# A minibinder for the phenylalanine face of a DUF1840 protein

A phenylalanine on a strand of the target sat at the center of this binding site, with side chains from two binder helices gathered around it. The target was a DUF1840 domain-containing protein from Thiotrichales, and the binder was 91 residues long.

Target sequence: MLVKFTSKSAASVSMFEKDAVRLMKLMGHSGTIPSAVRDKDVAEKLATLESALQGDLTDLVDDSAQSEDDEPPIPIDRRAYPLIELLRTAAATKENVSWDYASGAF

Starting binder: SRELFNSFKELIKIFIKYAKLAGSEYEDELREYLKNVGMKNLFEAVEDFIQASQYVFMDLEERLSKELVDQLYNEFKSFVEQFRRVKRENQ

The two are predicted to dock like this:
């Protein structure tokens, strides 16, 4: 199933449910669909998600001491970038962020 | 339109074929999506799938040869061109 994240002013973000649940848990949410983050909490959830991903990116990017033939799988953070942009916009405008299963899936 | 809907379902089936070949985690997600896709809000559904498919391509690029991924990408591009044409005609 596809999950669609929305806010009032940001472009919506759609991804497969597996990816959505992983990202929701990284930002400190239970992973429940449908659900939402209140406008007042968006900046905190964004910071939590960015912190989790920055740790992963630091490990992946800091490979000067690591072998080049030991490539990790596609990291979850690359899947997160569109959601991060949505969260940044919602935090800046103080908007709720909500998500549900995408329309047209029934 | 019915033509677009049929083309969209065929595209999803092609994605399933490549995901199965790759042993991709997306095979089950794609099969479930195909079972539930309908004509209600079709243009929005297609836009949503196009965005989500970038993550499928990232996974398949890791697991399949470039030749196989390029074949899927060509099918995808052909469908997107059809979709854009149909969307313009309905405006």

That phenylalanine was F16. To one side lay the target's K4 and its tail around S103, and to the other its charged D19, R78 and R79. Nothing was tested at the bench: all structures and binding effects were model predictions. At each step, a script mutated the best design so far, called the incumbent.

## The edges of the site

Step 1 tried A45->P in binder helix 3, where alanine grazed the target's S103 and G104. With proline there, predicted affinity held steady. The ring rested against G104, a gain perhaps offset by proline's poor fit in helices. The incumbent stayed.

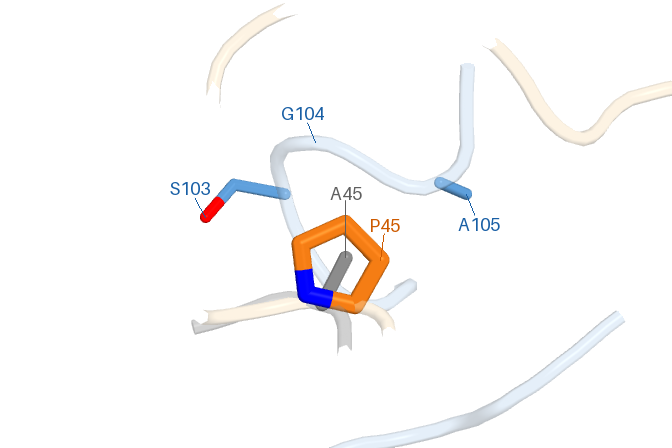
A45->P near target S103, G104 and A105, with the old side chain gray, the new one orange and target residues blue. The close-ups each come from a single predicted structure, whose polar contacts are dashed; only those that persist from model to model count as bonds in the text.

Step 2, E62->N, replaced a helix 3 glutamate that brushed the target's I74. It was computed to be neutral for binding and was not kept. Asparagine only skimmed E71, P72 and I74, so little seemed to depend on this contact.

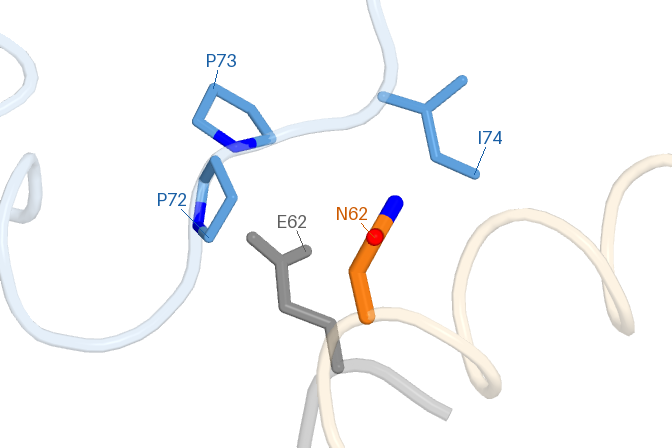
E62->N beside target P72, P73 and I74.

## The arginine side

Step 3 made E25->Q in helix 2. The glutamate formed salt bridges with the target's R22 and R79 but sat near its acidic D19. Afterward, the modelled complex was about equally stable, and the incumbent remained. Glutamine merely brushed K18 and R79, so lost attraction and relieved repulsion may have cancelled.

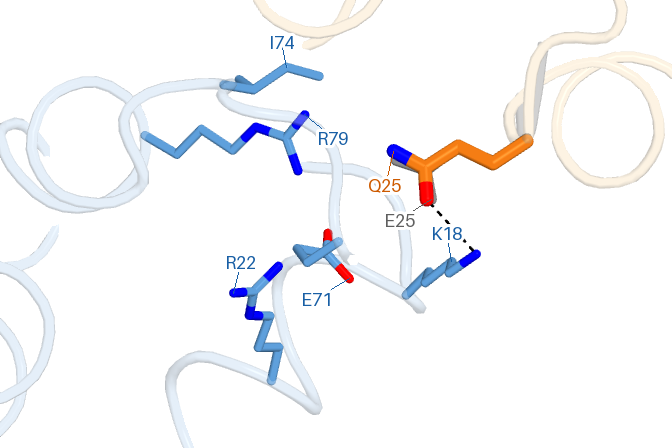
E25->Q among target K18, R22 and R79.

Step 4, Y55->D, changed a helix 3 tyrosine that leaned on the target's M15 and R79 and hydrogen-bonded to the R79 backbone. The variant's predicted hold was far firmer, and it became the incumbent. Aspartate lay against R79, though also near the like-charged D19. A small acid plausibly suited the arginine-rich patch better than a bulky ring.

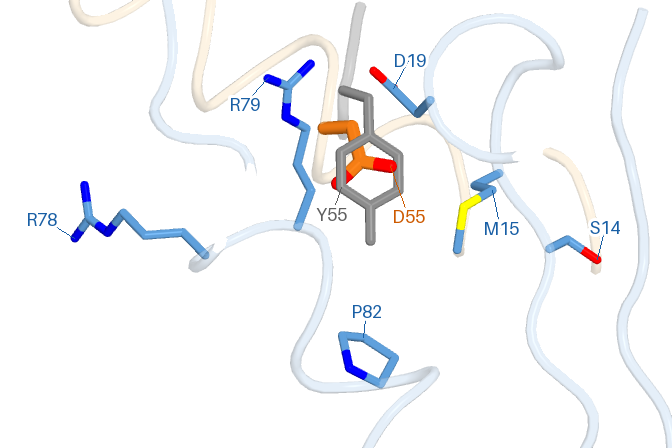
Y55->D with target M15, D19, R78 and R79.

## The binder loop and the target's tail

Step 5 combined E27->A + K40->L + N41->K. E27 had no lasting target contact, while loop residues K40 and N41 grazed the target's G104 and S103, respectively. Predicted affinity fell sharply, and the variant was dropped. The model could not place it reliably, leaving no contacts to explain why.

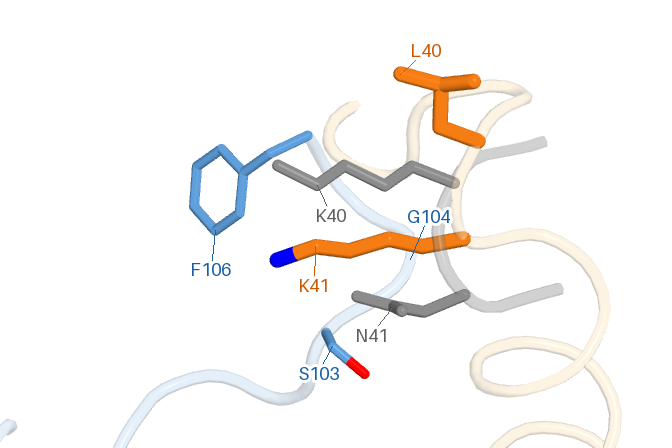
K40->L and N41->K, laid onto the earlier pose near target S103, G104 and F106.

Step 6 tried N41->I + E62->G + K77->E. N41 brushed the target's S103, E62 skimmed its P73 to P75, and K77 in helix 4 had no steady partner. The set was predicted to be very unfavorable and was discarded. No dependable pose emerged. Glycine can weaken a helix, but no single mutation could be blamed.

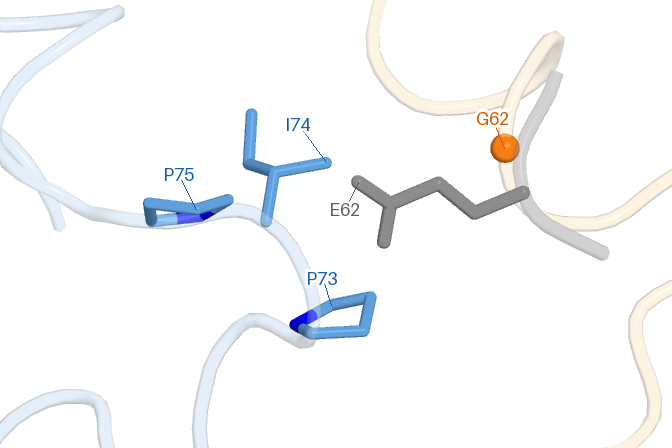
E62->G, overlaid on the earlier pose beside target P73, I74 and P75.

Step 7 tested K40->L alone, removing the lysine that grazed target G104. The modelled complex was much less stable, so the incumbent stood. Its pose was uncertain, and the loss of such a faint contact hardly explained the result.

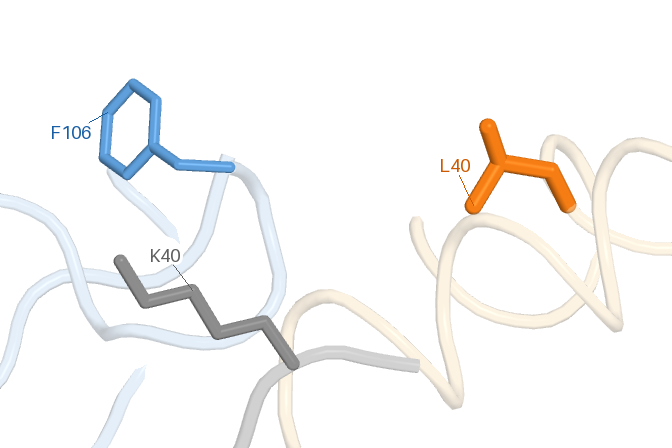
K40->L, laid onto the earlier pose near target F106.

Step 8 paired K40->L + D59->E, changing that lysine and a helix 3 aspartate with no steady target contact. The predicted hold was firmer, and the pair entered the incumbent. L40 settled against the target's S103 and A105, and E59 formed a salt bridge with R79. Binder N41 and D48 gained hydrogen bonds to the S103 backbone, while E29 and E32 lost contacts with target M1, and E44 lost its salt bridge to K4. Since only D59->E distinguished this from step 7, the longer acid may have steadied a pose in which leucine could meet the tail.

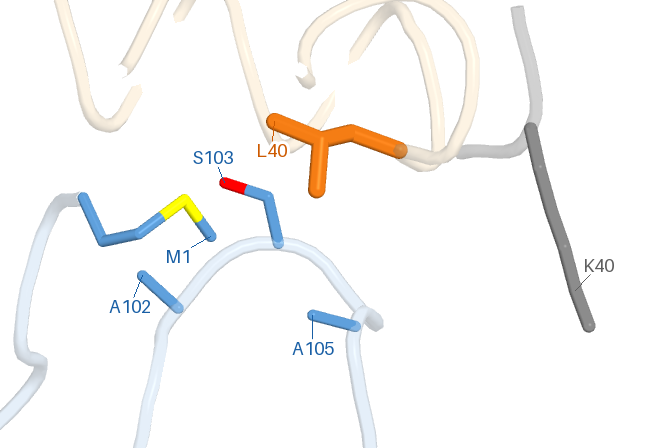
K40->L near target M1, S103 and A105, with the old binder laid onto the new pose.

## Around F16 and the neighboring loop

Step 9 made E29->R + E44->S + D55->G. E29 in helix 2 touched the target's F16 and K18 and hydrogen-bonded to the K18 backbone; E44 rested on S103, and D55 on R79. Predicted affinity dropped steeply, and the variant was set aside without a reliable pose. Removing acids and adding arginine near basic target residues may have hurt.

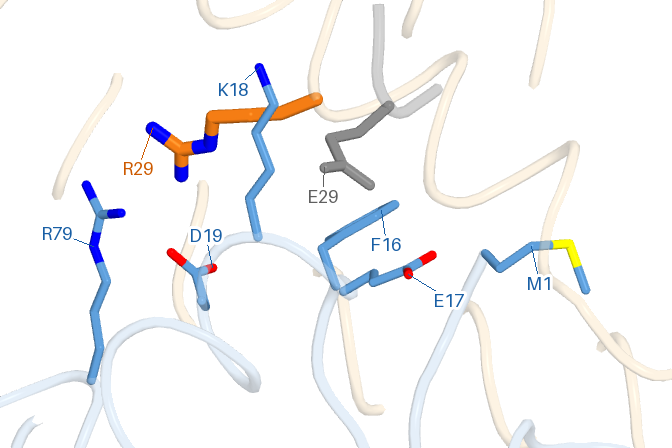
E29->R, overlaid on the earlier pose by target F16, K18 and D19.

Step 10, N41->K, altered the loop residue whose backbone hydrogen-bonded to that of target S103. It was computed to be strongly unfavorable and was not kept. The model found no trustworthy placement. Lysine could in principle make the same backbone bond, so the cause was unclear.

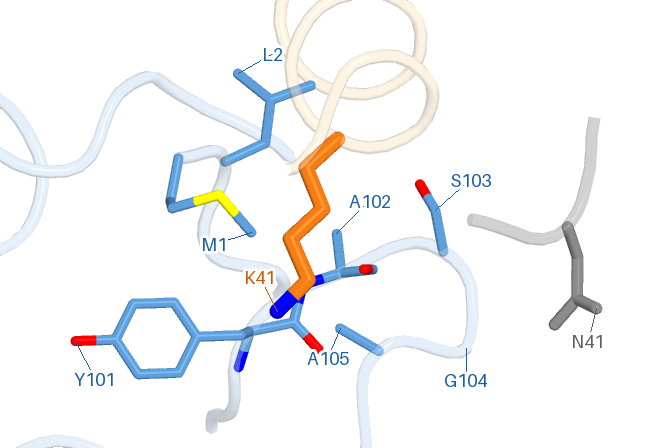
N41->K, laid onto the earlier pose along target A102 to A105.

Step 11 tried E29->S + N41->K, at the positions touching target F16 and K18, and S103, respectively. The predicted complex was far less stable, leaving the incumbent unchanged. The pose was again unresolved, so serine had not rescued the lysine.

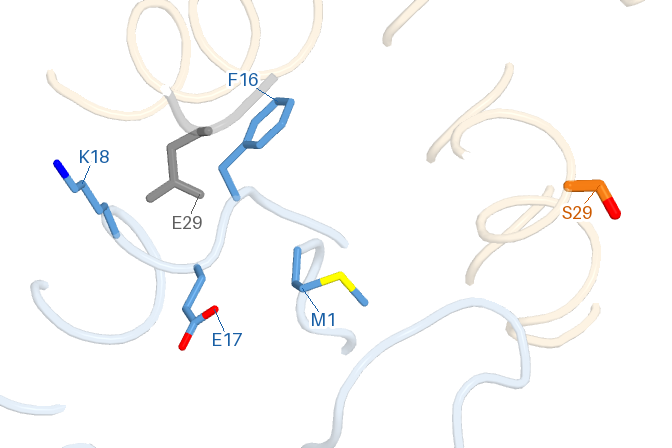
E29->S, overlaid on the earlier pose near target F16, E17 and K18.

Step 12 combined E29->S + E32->F in helix 2, where E29 met target F16 and K18 and E32 brushed M1. The modelled hold was much looser, and the pair was dropped. With no credible pose, the contacts offered no explanation.

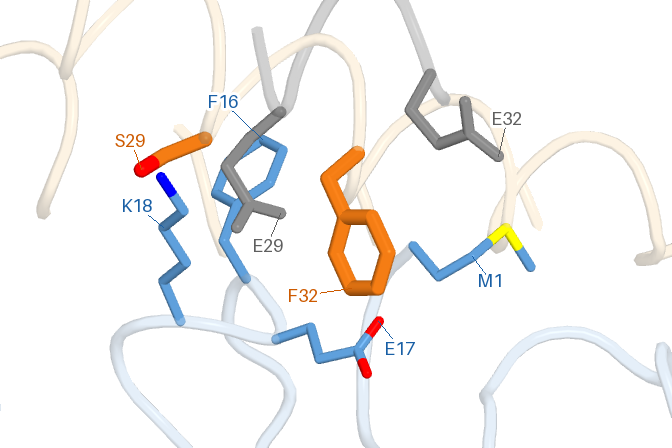
E29->S and E32->F, laid onto the earlier pose by target M1, F16 and K18.

Step 13 was E29->S + I50->E, joining the same change beside target F16 and K18 to one at a helix 3 isoleucine with no steady target contact. Predicted affinity fell far, and the incumbent stayed. S29 kept F16 but lost K18, E50 found no partner, and the backbone bond between binder N41 and target S103 disappeared. A charge at position 50 may have disturbed the binder's own packing.

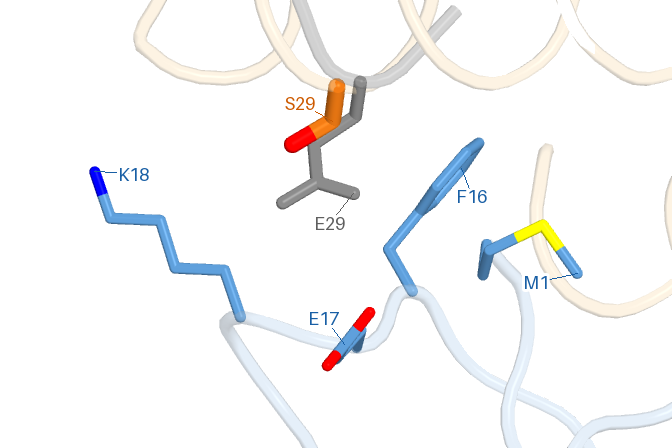
E29->S beside target F16, E17 and K18.

## The strand edge and the faces beside it

Step 14 made D48->Q + Q51->Y in helix 3. D48 formed a salt bridge with target K4, hydrogen-bonded to S14 and S103, and touched A102. Q51 lay against V13 and S14 and bonded to the S14 backbone. The pair was predicted to be highly unfavorable and was discarded. No reliable pose was found; losing the charge and crowding this polar network were plausible causes.

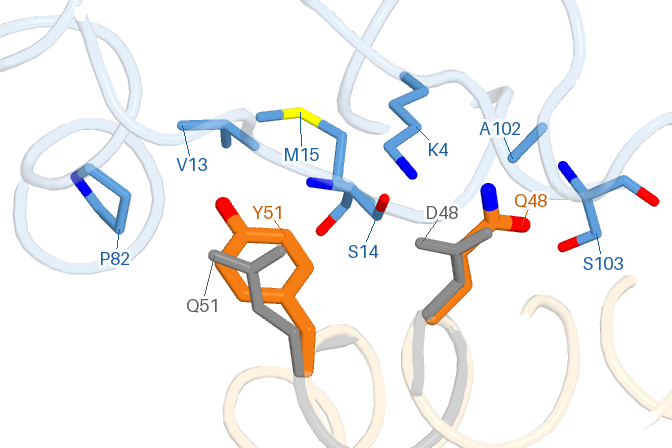
D48->Q and Q51->Y, overlaid on the earlier pose near target K4, V13, S14 and S103.

Step 15 brought together E29->S + E32->F + N41->K, whose original residues met target F16 and K18, M1, and S103, respectively. The modelled complex was more stable, and all three joined the incumbent. S29 stayed on F16, F32 lay against M1, and K41 kept the S103 backbone bond while adding contact with G104. An aromatic ring suits methionine, but steps 10 to 12 had tried subsets with much worse predictions. The gain apparently belonged to the combination, for reasons the contacts did not reveal.

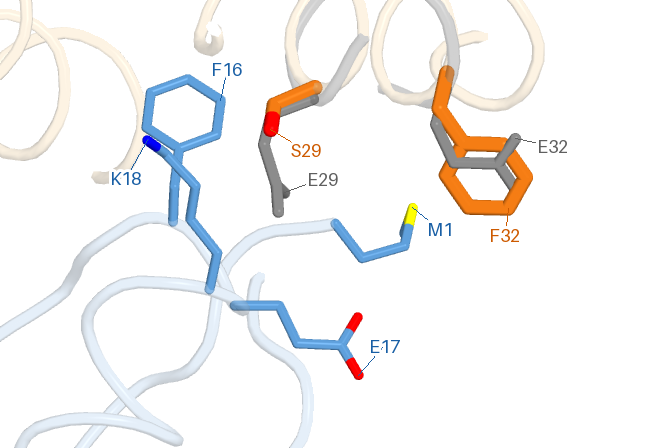
E29->S and E32->F with target M1, F16 and K18.

Step 16 tried S29->E + L40->E + M58->A. S29 touched target F16, L40 rested on M1 and S103, and M58 in helix 3 lay along R78 and R79. The predicted hold was far looser, and the variant was dropped. E29 regained backbone bonds to M1 and K18, but E40 only grazed G104 and A58 hardly reached the arginines. Binder K41 and E44 also lost their tail contacts. Reduced packing at both ends probably outweighed the new bonds.

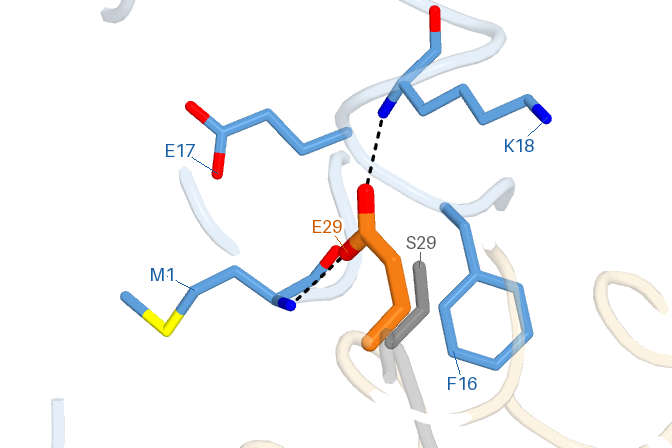
S29->E near target M1, F16 and K18.

Step 17, D48->E, lengthened the acid linking target K4, S14 and S103. Predicted affinity fell sharply, so aspartate stayed. Glutamate kept the K4 salt bridge and the bonds to S103 but lost the S14 hydrogen bond, and binder K41 and E44 again let go of the tail. The extra methylene seemed to upset a closely spaced network, even with charge preserved.

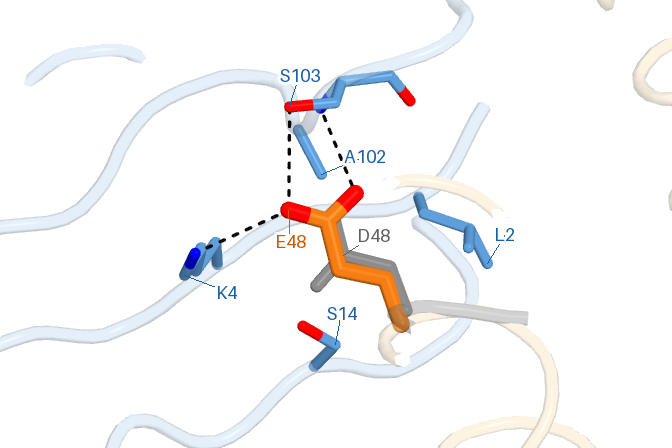
D48->E among target K4, S14, A102 and S103.

Step 18 paired Y33->F + A45->Q. Y33 in helix 2 rested on target L2, and the A45 backbone hydrogen-bonded to S103. The pair was computed to be very unfavorable and was not kept. The pose was uncertain. Glutamine may have crowded the tail, although proline had been tolerated in the starting design, and the lost tyrosine hydroxyl could also have mattered.

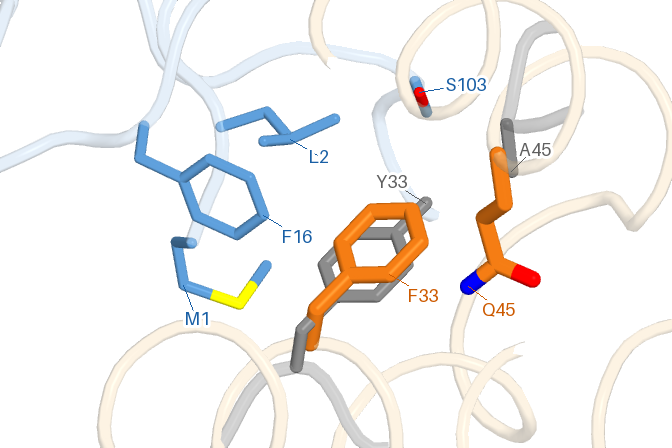
Y33->F and A45->Q, laid onto the earlier pose by target L2, F16 and S103.

Step 19 made D48->G + A52->E. D48 linked target K4, S14 and S103, while A52 nestled against L2, M15 and F16. The predicted complex was much less stable, and the incumbent stood. The model gave no dependable placement. The pair probably both dismantled the polar network and pushed a charge into a hydrophobic patch.

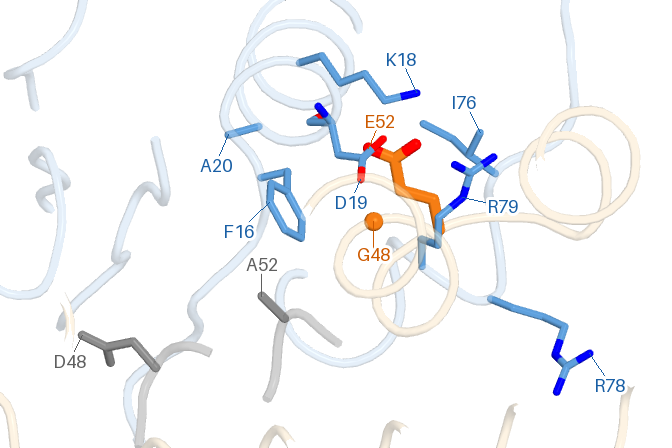
D48->G and A52->E, overlaid on the earlier pose near target F16, D19 and R79.

## What this target wants

The best design came from step 15 and carried E29->S + E32->F + K40->L + N41->K + Y55->D + D59->E. It was predicted to bind far better than the start, with a confidently modelled interface.

Final binder: SRELFNSFKELIKIFIKYAKLAGSEYEDSLRFYLKNVGMLKLFEAVEDFIQASQDVFMELEERLSKELVDQLYNEFKSFVEQFRRVKRENQ

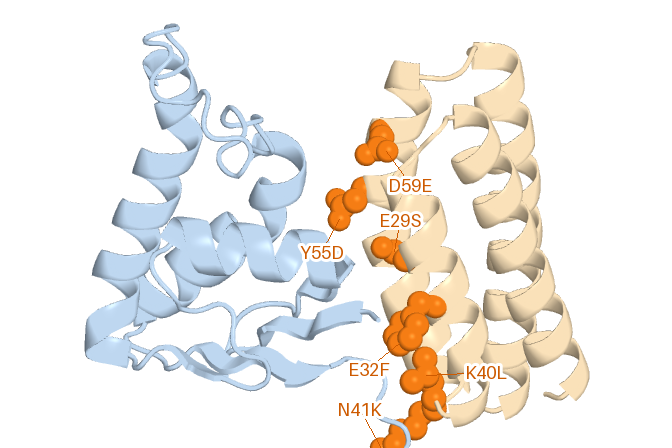
The final complex, with the target pale blue, the binder pale orange and side chains that differ from the start as orange spheres.

The predictions favored a largely nonpolar cover over the target's F16, L2 and M1. Binder Y26, L30, A52 and V56 surrounded F16, Y33 covered L2, and F32 and L40 met M1. Several of these were never varied, so their importance was inferred from structure.

At the strand edge, the predictions favored a short acid at binder position 48, linking target K4, S14 and S103, with Q51 bonding to the S14 backbone. Beside the target's arginines they favored a small acid at 55, and the long M58 supplied packing. E59 helped alongside L40, although its salt bridge was absent from the final model.

The changes to avoid, by these predictions, were replacing D48, even with glutamate, and loosening the hold of binder positions 40 to 45 on the target's tail. Charge at 50 or 52 and bulk at 51 were also suspect, though tested only in combinations. Finally, the predictions favored keeping partners together: L40 with E59, and S29 with F32 and K41.